# Designing a minibinder against a Gemmobacter DUF6950 protein

Target, a DUF6950 family protein from Gemmobacter, or possibly one domain of it: MIEDIVAEVMARPFEWGEADCCTAACDVHLRLTGIDPMASYRGAYHGPRGALRLIRAEGGLPAMAARMAEAHGMRPCGWHPGALGLAQVRRQMALVIGLDQPGWWAGKTAGGYAPVREVVAAWRLL

Starting binder, 83 residues: DPDEDVELVRTFMAGNPQFTIDLLREIIEQAKDKDPEAAEALRRILRSFKEAKRAGNASNEEVMRLLLENFSKEQLASLVFDD

Co-folded model of the target and the binder:
Amino acid sequence: MIEDIVAEVMARPFEWGEADCCTAACDVHLRLTGIDPMASYRGAYHGPRGALRLIRAEGGLPAMAARMAEAHGMRPCGWHPGALGLAQVRRQMALVIGLDQPGWWAGKTAGGYAPVREVVAAWRLL
Amino acid sequence: DPDEDVELVRTFMAGNPQFTIDLLREIIEQAKDKDPEAAEALRRILRSFKEAKRAGNASNEEVMRLLLENFSKEQLASLVFDD
């Protein structure tokens, strides 16, 4: 079950650059597929200012996520188990991972993960 | 663009309450030697947020409001994004 992997990966405490919303979702994706969409960004930032500086340099999280997906041969999709999603509800943005339950995603929280229903974009390996 | 920079900060605060604490701590540390008055204002905002969190009514929107009461968008963007 994908949720078992999510629970294991996302159980570690939140840490910018190691276990944040972006790195945690990509760690699950790596575990499922062998491909790390964030490979070029590992070790590139520390702390919340570093995360913000990286995202700004990339043109925002939506542009960054799309570029990461394209660079790793991932294709746009709807919900799919193990897909990498971009959640955006009002002002909140995060990377999330598709669960086995149709239309459900998981996003990193401080000490675990929480369910997410809405993404504005998603990508997967075919 | 300071408007876009501030909006990026607001987005991340809304998504993660620990981001708010961690960010405030980091910009306080950055400012403490160069702009003690700014650091003091940031400490007051951090204290207010922590007190609200203990009372169960912490709001990231309130933190952003306090930041923009004390700093222009340009100043806030510099604190967050500049070296």
């Amino acid at each position: 079950m994908i949720e078992d992997i999510v629970a294991e990966v996302m159980a570690r405490p939140f840490e910018w650059g190691e276990a944040d919303c972006c790195t945690a979702a990509c760690d699950v994706h790596l575990r499922l597929t062998g491909i790390d969409p964030m490979a070029s960004y590992r070790g590139a930032y520390h702390g919340p200012r570093g995360a913000l500086r990286l995202i700004r340099a990339e043109g925002g999280l939506p542009a960054m996520a799309a570029r990461m997906a394209e660079a790793h041969g991932m294709r746009p999709c709807g919900w799919h188990p193990g897909a990498l999603g971009l959640a955006q509800v009002r002002r909140q943005m995060a990377l999330v991972i598709g669960l086995d339950q149709p239309g459900w995603w998981a996003g990193k929280t401080a000490g675990g993960y929480a369910p997410v229903r809405e993404v504005v974009a998603a990508w997967r390996l075919l | 663009d300071p408007d876009e920079d501030v909006e990026l900060v607001r987005t991340f605060m809304a998504g993660n309450p620990q981001f708010t604490i961690d960010l405030l701590r980091e910009i306080i540390e950055q400012a403490k030697d160069k702009d003690p008055e700014a650091a003091e204002a940031l400490r007051r905002i951090l204290r207010s947020f922590k007190e609200a969190k203990r009372a169960g009514n912490a709001s990231n929107e309130e933190v952003m409001r306090l930041l923009l009461e004390n700093f222009s968008k340009e100043q806030l963007a510099s604190l967050v994004f500049d070296d």

The site centers on a helical stretch of the target carrying P48, R49, L52, R53, I55 and R56, with F14, W16, R91 and Q92 nearby. It mixes hydrophobic surface with positively charged arginines, and the binder meets it with helices 1, 2 and 5 and its tail. All structures and binding outcomes here come from computation, and none is measured.

Each variant is built from and compared with the reference, the best design so far. Replacements are always in the binder, and the residues they contact belong to the target.

## 1. L23V, F81L and D83S

L23 rests on P48 and L52, F81 lies against L52, R53 and R56, and D83 grazes R49 and R53. Is this variant's predicted binding better, worse or tied?

Worse. V23 trades L52 for R49, L81 loses a backbone hydrogen bond to R53, and S83 stays peripheral. The smaller side chains may cover the L52 patch less well.

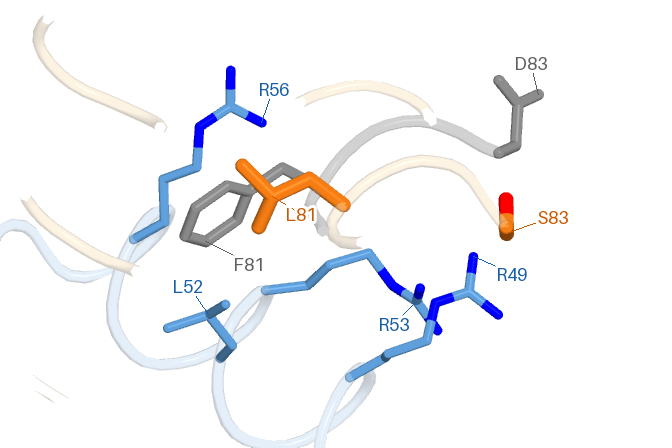
F81L and D83S near target R49, L52, R53 and R56, with old side chains gray, new ones orange and target residues blue. Only one of the repeated predictions is pictured each time, with dashes for its possible hydrogen bonds; the discussion ignores those that don't recur across predictions.

## 2. V9M, F19W and F81D

V9 brushes L52, F19 sits against W16, P48 and L52, and F81 covers L52, R53 and R56. Would this variant be expected to bind less well than the reference?

Yes, less well. M9 remains marginal, and W19 leaves P48 and L52 to meet F14, W16, C21 and Q92. D81 forms a salt bridge with R56, which perhaps cannot repay the lost ring.

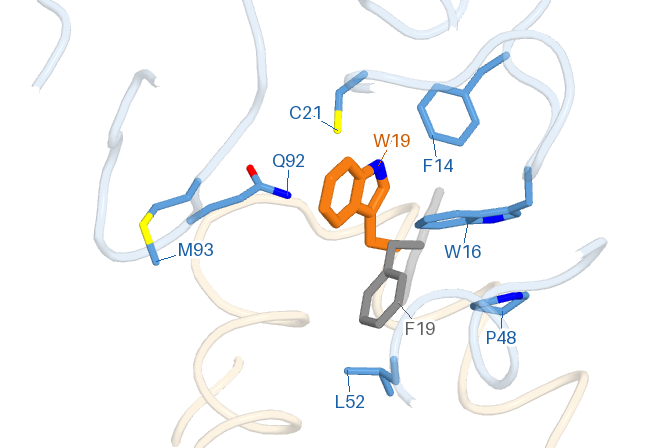
F19W among target F14, W16, C21, P48, L52 and Q92.

## 3. E7D and L23M

E7 forms a salt bridge with R91, and L23 touches P48 and L52. True or false: these replacements raise predicted affinity.

False; it stays about level, and the reference stands. The shorter D7 hardly reaches R91, M23 keeps only P48, and binder N16 gains contact with target W16. The R91 bridge may be dispensable here.

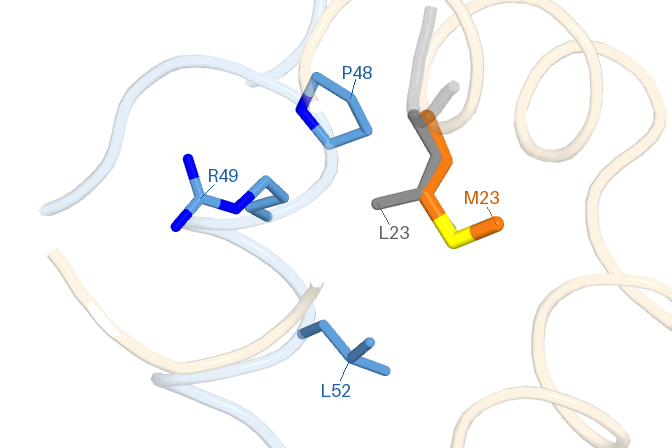
L23M beside target P48, R49 and L52.

## 4. F19L and E26Q

F19 contacts W16, P48 and L52, while E26 lies along P48 and R49 and hydrogen-bonds to the R49 backbone. Is modelled binding enhanced?

No, it is greatly diminished, and the binder cannot be placed reliably. Losing both a ring and a negative charge near R49 could be responsible.

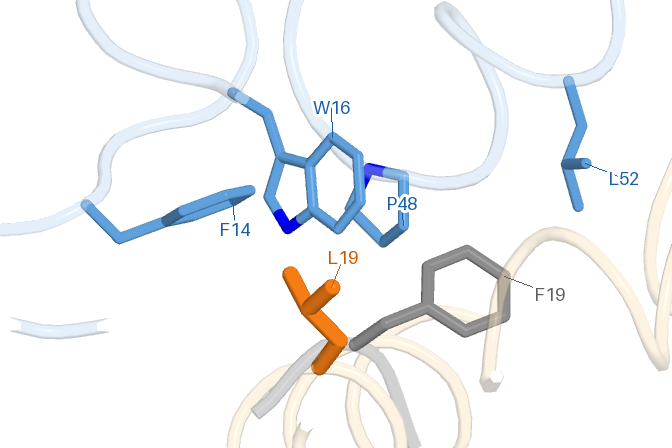
F19L overlaid on the reference pose, near target F14, W16, P48 and L52.

## 5. I27L and L79E

I27 leans on R49, and L79 hydrogen-bonds to R49 through its backbone. Is the binder predicted to bind better or worse?

Better, and this variant becomes the reference. L27 only skims R49, and E79 keeps the backbone bond. Binder E26 gains a salt bridge with R49, and binder R10 no longer crowds the like-charged R91. A more favorable charge environment is a plausible reason.

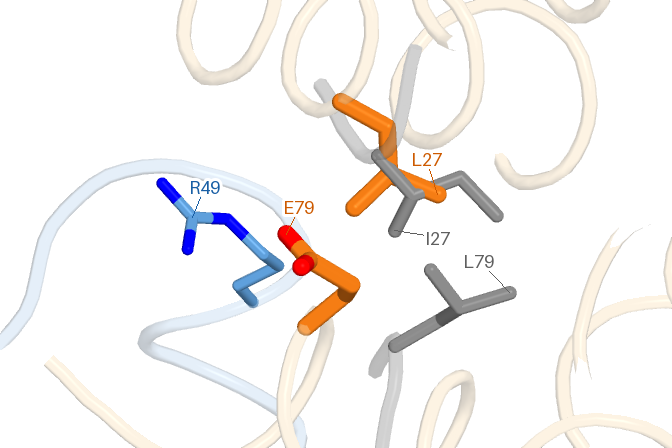
L79E and I27L around target R49.

## 6. L8G and F81L

L8 touches L52 and R56, and F81 spans L52, R53 and R56. How would you tag the predicted binding: better, worse or tie?

Worse. G8 scarcely meets R56, and L81 stops packing against R53, though its backbone bond survives. Both remove hydrophobic bulk, and glycine may also loosen helix 1.

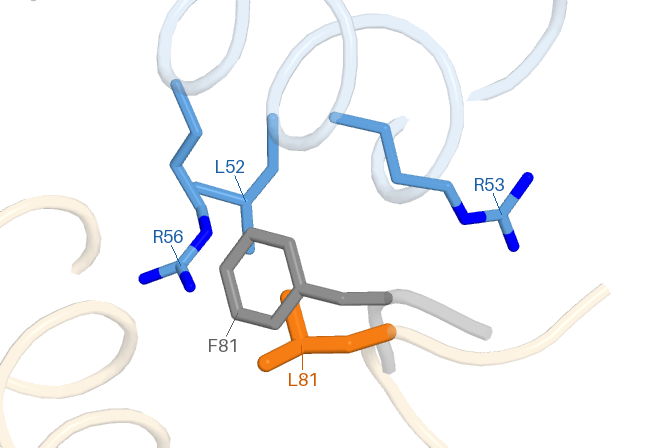
F81L against target L52, R53 and R56.

## 7. D5E and L8K

D5 lies against R56 and forms a salt bridge with it, while L8 contacts L52 and R56. Should we expect weaker binding than the reference's?

Yes, much weaker. E5 keeps the bridge, but K8 loses L52 and brings a positive charge close to R56. Repulsion is a likely contributor.

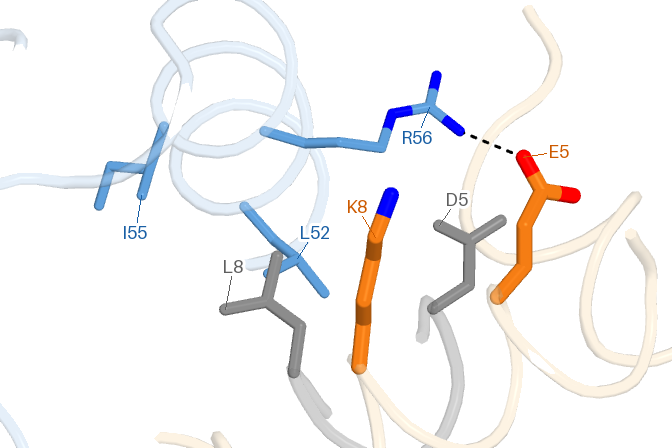
L8K and D5E near target L52, I55 and R56.

## 8. L8I and A14P

L8 rests on L52 and R56, and binder A14 touches R91. True or false: this pair boosts computed affinity.

False; it falls sharply, and no dependable binding arrangement emerges. Proline may disrupt helix 1, though the branched isoleucine could also contribute.

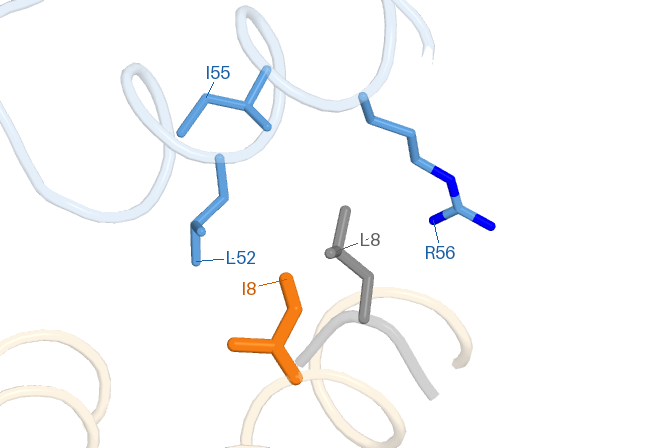
L8I beside target L52, I55 and R56.

## 9. F12E, Q30K and F81L

F12 contacts L52, I55 and Q92, Q30 hydrogen-bonds to R49, and F81 covers L52, R53 and R56. Does this variant enhance predicted binding?

No, it greatly diminishes it. The binder shifts, E12 keeps only L52, L81 loses steady contact, and K30 sits near the like-charged R49. That repulsion and the missing F81 ring are plausible causes.

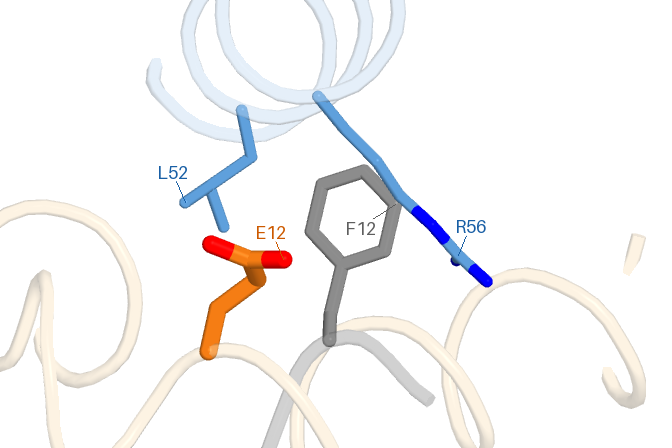
F12E near target L52 and R56, with the old binder overlaid on the new pose.

## 10. F12E, F19M and E37K

F12 meets L52, I55 and Q92, F19 meets W16, P48 and L52, and E37 has no lasting target contact. Would modelled binding be better or worse?

Better, and the reference takes all three replacements. E12 touches L52, M19 retains the ring's partners, and K37 stays off the interface. Binder Q18 gains F14 and binder L23 gains L52. Flexible methionine may let helix 2 settle, but no replacement can be credited alone. Evidently F12E need not spoil a design, despite variant 9.

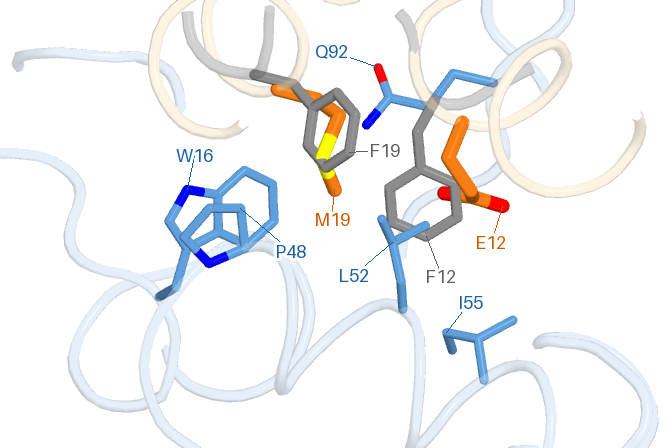
F19M and F12E among target W16, P48, L52, I55 and Q92.

## 11. M19R and L23E

M19 lies against W16, P48 and L52, and L23 against P48 and L52. Is the binding prediction better, worse or a tie?

Far worse, with no trustworthy placement of the binder. Two charged groups probably suit this hydrophobic patch poorly, since burying them means shedding water.

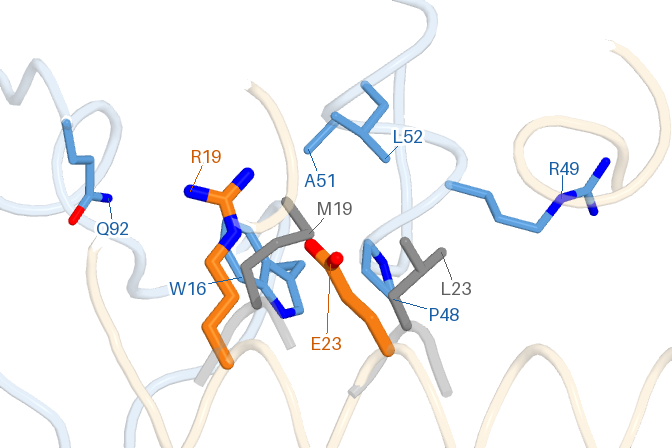
M19R and L23E overlaid on the reference pose, near target W16, P48, R49 and L52.

## 12. E4A and K53E

Neither binder E4 nor binder K53 contacts the target consistently. Would this variant be predicted to bind less well?

No, it is predicted to bind better, and it becomes the reference. A4 and E53 also stay off the interface, while binder T11 gains contact with R91. The contacts do not really explain the gain; helix stability or a more negative overall charge might.

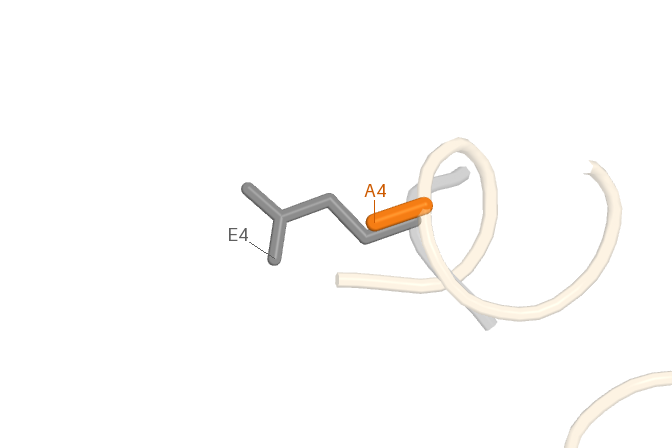
E4A, with no target residue close enough to draw.

## 13. E12A and D83E

E12 now rests on L52 and I55, and D83 forms a salt bridge with R53. True or false: predicted affinity goes up.

False; it drops steeply. A12 only brushes L52 and Q92, and E83 loses the bridge despite keeping its charge. Side-chain length may matter at either position.

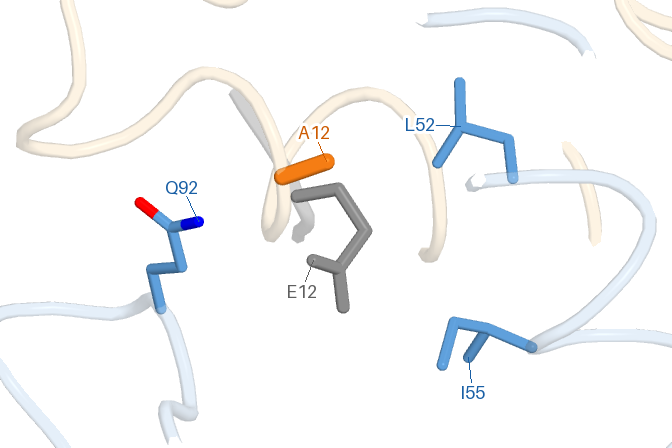
E12A near target L52, I55 and Q92.

## 14. T11N and E79D

T11 touches R91, and the backbone of E79 hydrogen-bonds to R49. Is computed binding enhanced?

No, it is much diminished, and the binder's position becomes uncertain. Asparagine and aspartate are both poor helix formers, so they may unsettle helices 1 and 5.

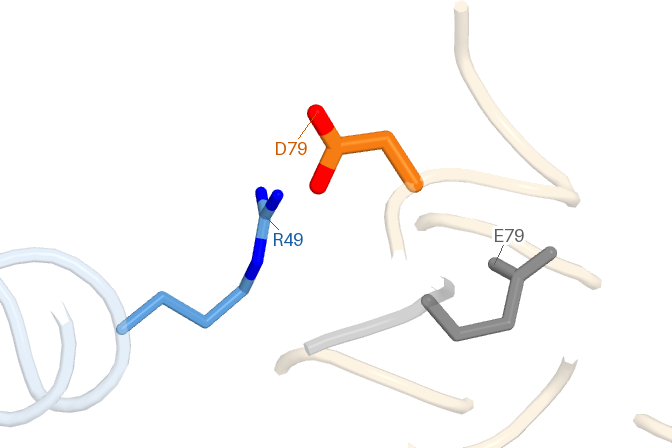
E79D overlaid on the reference pose, beside target R49.

## 15. E79D and D83N

E79 holds R49 through its backbone, and D83 pairs with R53. Do you expect better or worse binding?

The prediction is far worse. The binder shifts, and neither new residue keeps steady contact. Binder D5 leaves R56 for R49 and R53, and binder E7 and T11 lose R91. Helix 5 and the tail probably help fix the orientation.

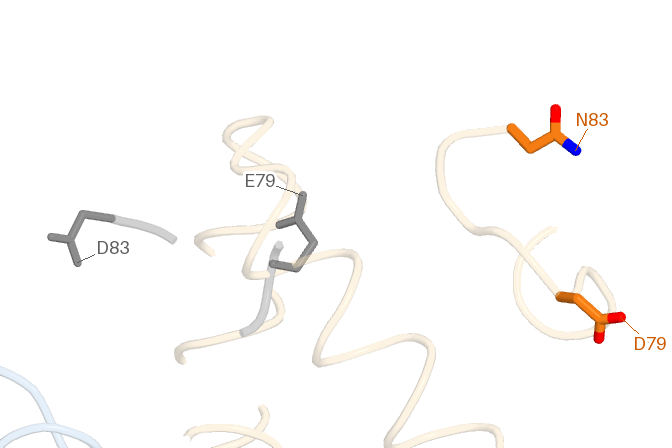
D83N and E79D, with the old binder overlaid on the new pose and no target residue close enough to draw.

## 16. M19F and E79L

M19 contacts W16, P48 and L52, and E79 makes its backbone bond to R49. With both starting residues restored, is predicted binding better, worse or tied?

Far worse. F19 and L79 keep those contacts, and binder L8 and L27 even gain some, but the salt bridge from binder E26 to R49 disappears. That bridge first appeared alongside E79, suggesting that charge around R49 matters more than extra packing, although M19F may share the blame.

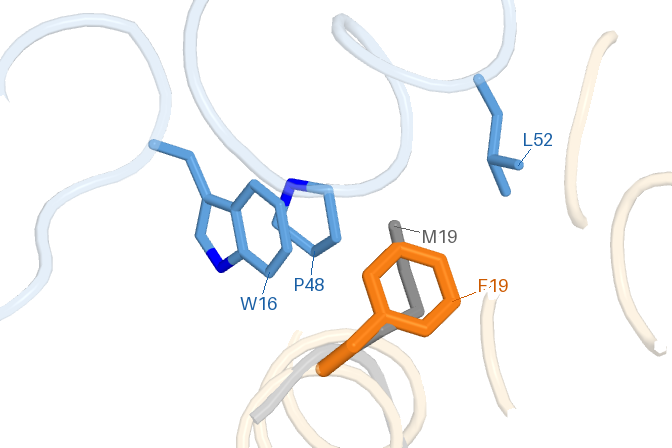
M19F against target W16, P48 and L52.

## 17. Q30S and F81I

Q30 lies along R49 and hydrogen-bonds to it, while F81 covers L52, R53 and R56. Would this variant bind less well in the model?

Yes, far less well. S30 keeps only the hydrogen bond, I81 loses R53, and binder V80 and D82 lose their backbone bonds to R49. The smaller residues seem to loosen the hold on this arginine.

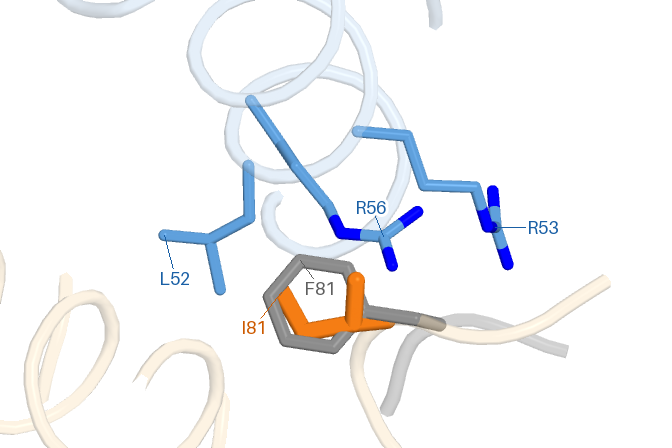
F81I beside target L52, R53 and R56.

## 18. D5Y and F81I

D5 forms a salt bridge with R56, and F81 lies across L52, R53 and R56. True or false: these replacements boost predicted affinity.

False; it plunges, and the model settles on no reliable complex. Tyrosine cannot make the salt bridge and isoleucine lacks the flat ring, so both may weaken the grip on R56.

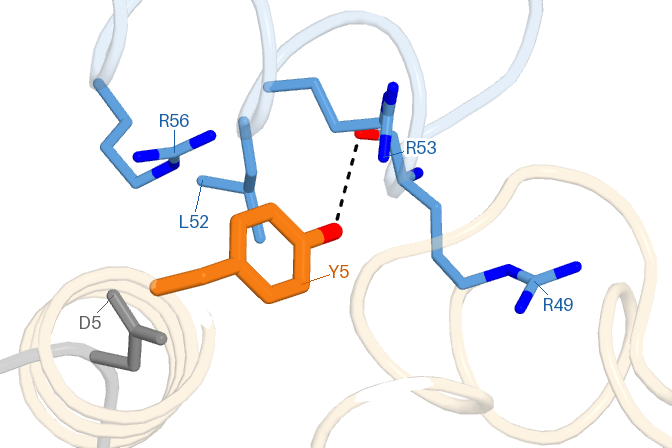
D5Y near target R49, L52, R53 and R56.

## 19. L23K and F81Y

L23 touches L52, and F81 touches L52, R53 and R56. Is predicted binding enhanced?

No, it is greatly diminished, and where the binder sits is unclear. Lysine probably suits neither hydrophobic L52 nor the nearby arginines. Tyrosine keeps a ring, but the effect of its hydroxyl cannot be separated out.

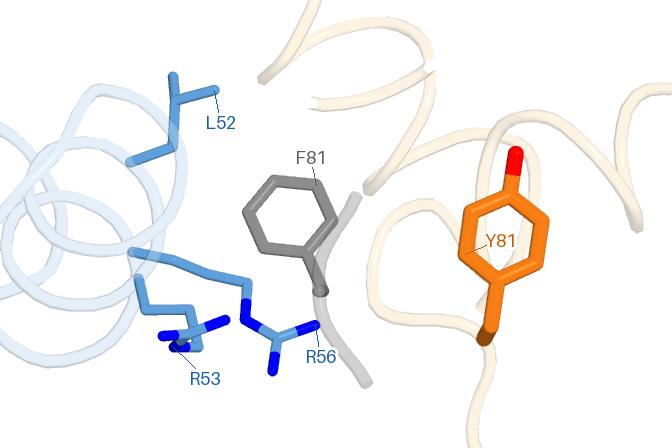
F81Y overlaid on the reference pose, near target L52, R53 and R56.

## What this target wants from a binder

The best design is variant 12, which carries E4A, F12E, F19M, I27L, E37K, K53E and L79E. It is predicted to bind far better than the start, with a confidently modelled interface.

Final binder: DPDADVELVRTEMAGNPQMTIDLLRELIEQAKDKDPKAAEALRRILRSFKEAERAGNASNEEVMRLLLENFSKEQLASEVFDD

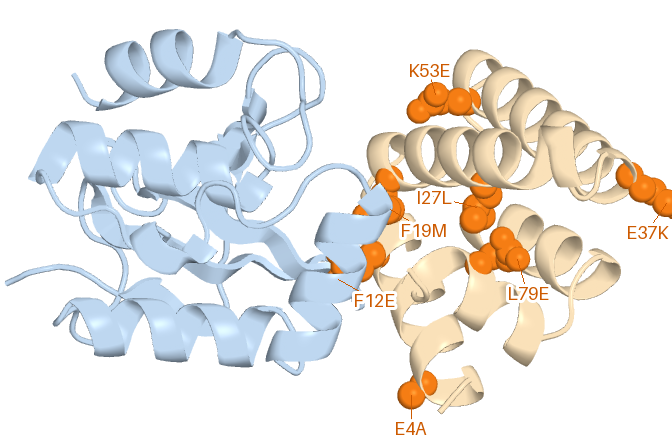
The final complex, with the target pale blue, the binder pale orange and side chains that differ from the start as orange spheres.

Because replacements always come in groups, preferences at single positions are inferences. The predictions favor a hydrophobic center on target W16, P48 and L52, supplied by binder M19, L23 and F81. Every variant that replaces F81 fares worse, perhaps because its flat ring suits both L52 and the flanks of R53 and R56. Binder L8 adds contact with R56, D22 hydrogen-bonds to W16, and E12 is long enough to reach L52 and I55.

Around that center, the predictions favor acidic and polar partners for the target's arginines: D5 for R56, D83 for R53, and E26 and Q30 for R49. Target R49 also bonds to the binder backbone at 79, 80 and 82, and glutamate fares best at 79. Binder E7 and T11 meet R91, though the E7 bridge seems less important.

The predictions disfavor lysine at binder positions 8 or 30, beside the arginines, and charged residues at 19 or 23. They also count against glycine or proline in helix 1, and against variants that shorten E12, Q30 or E79.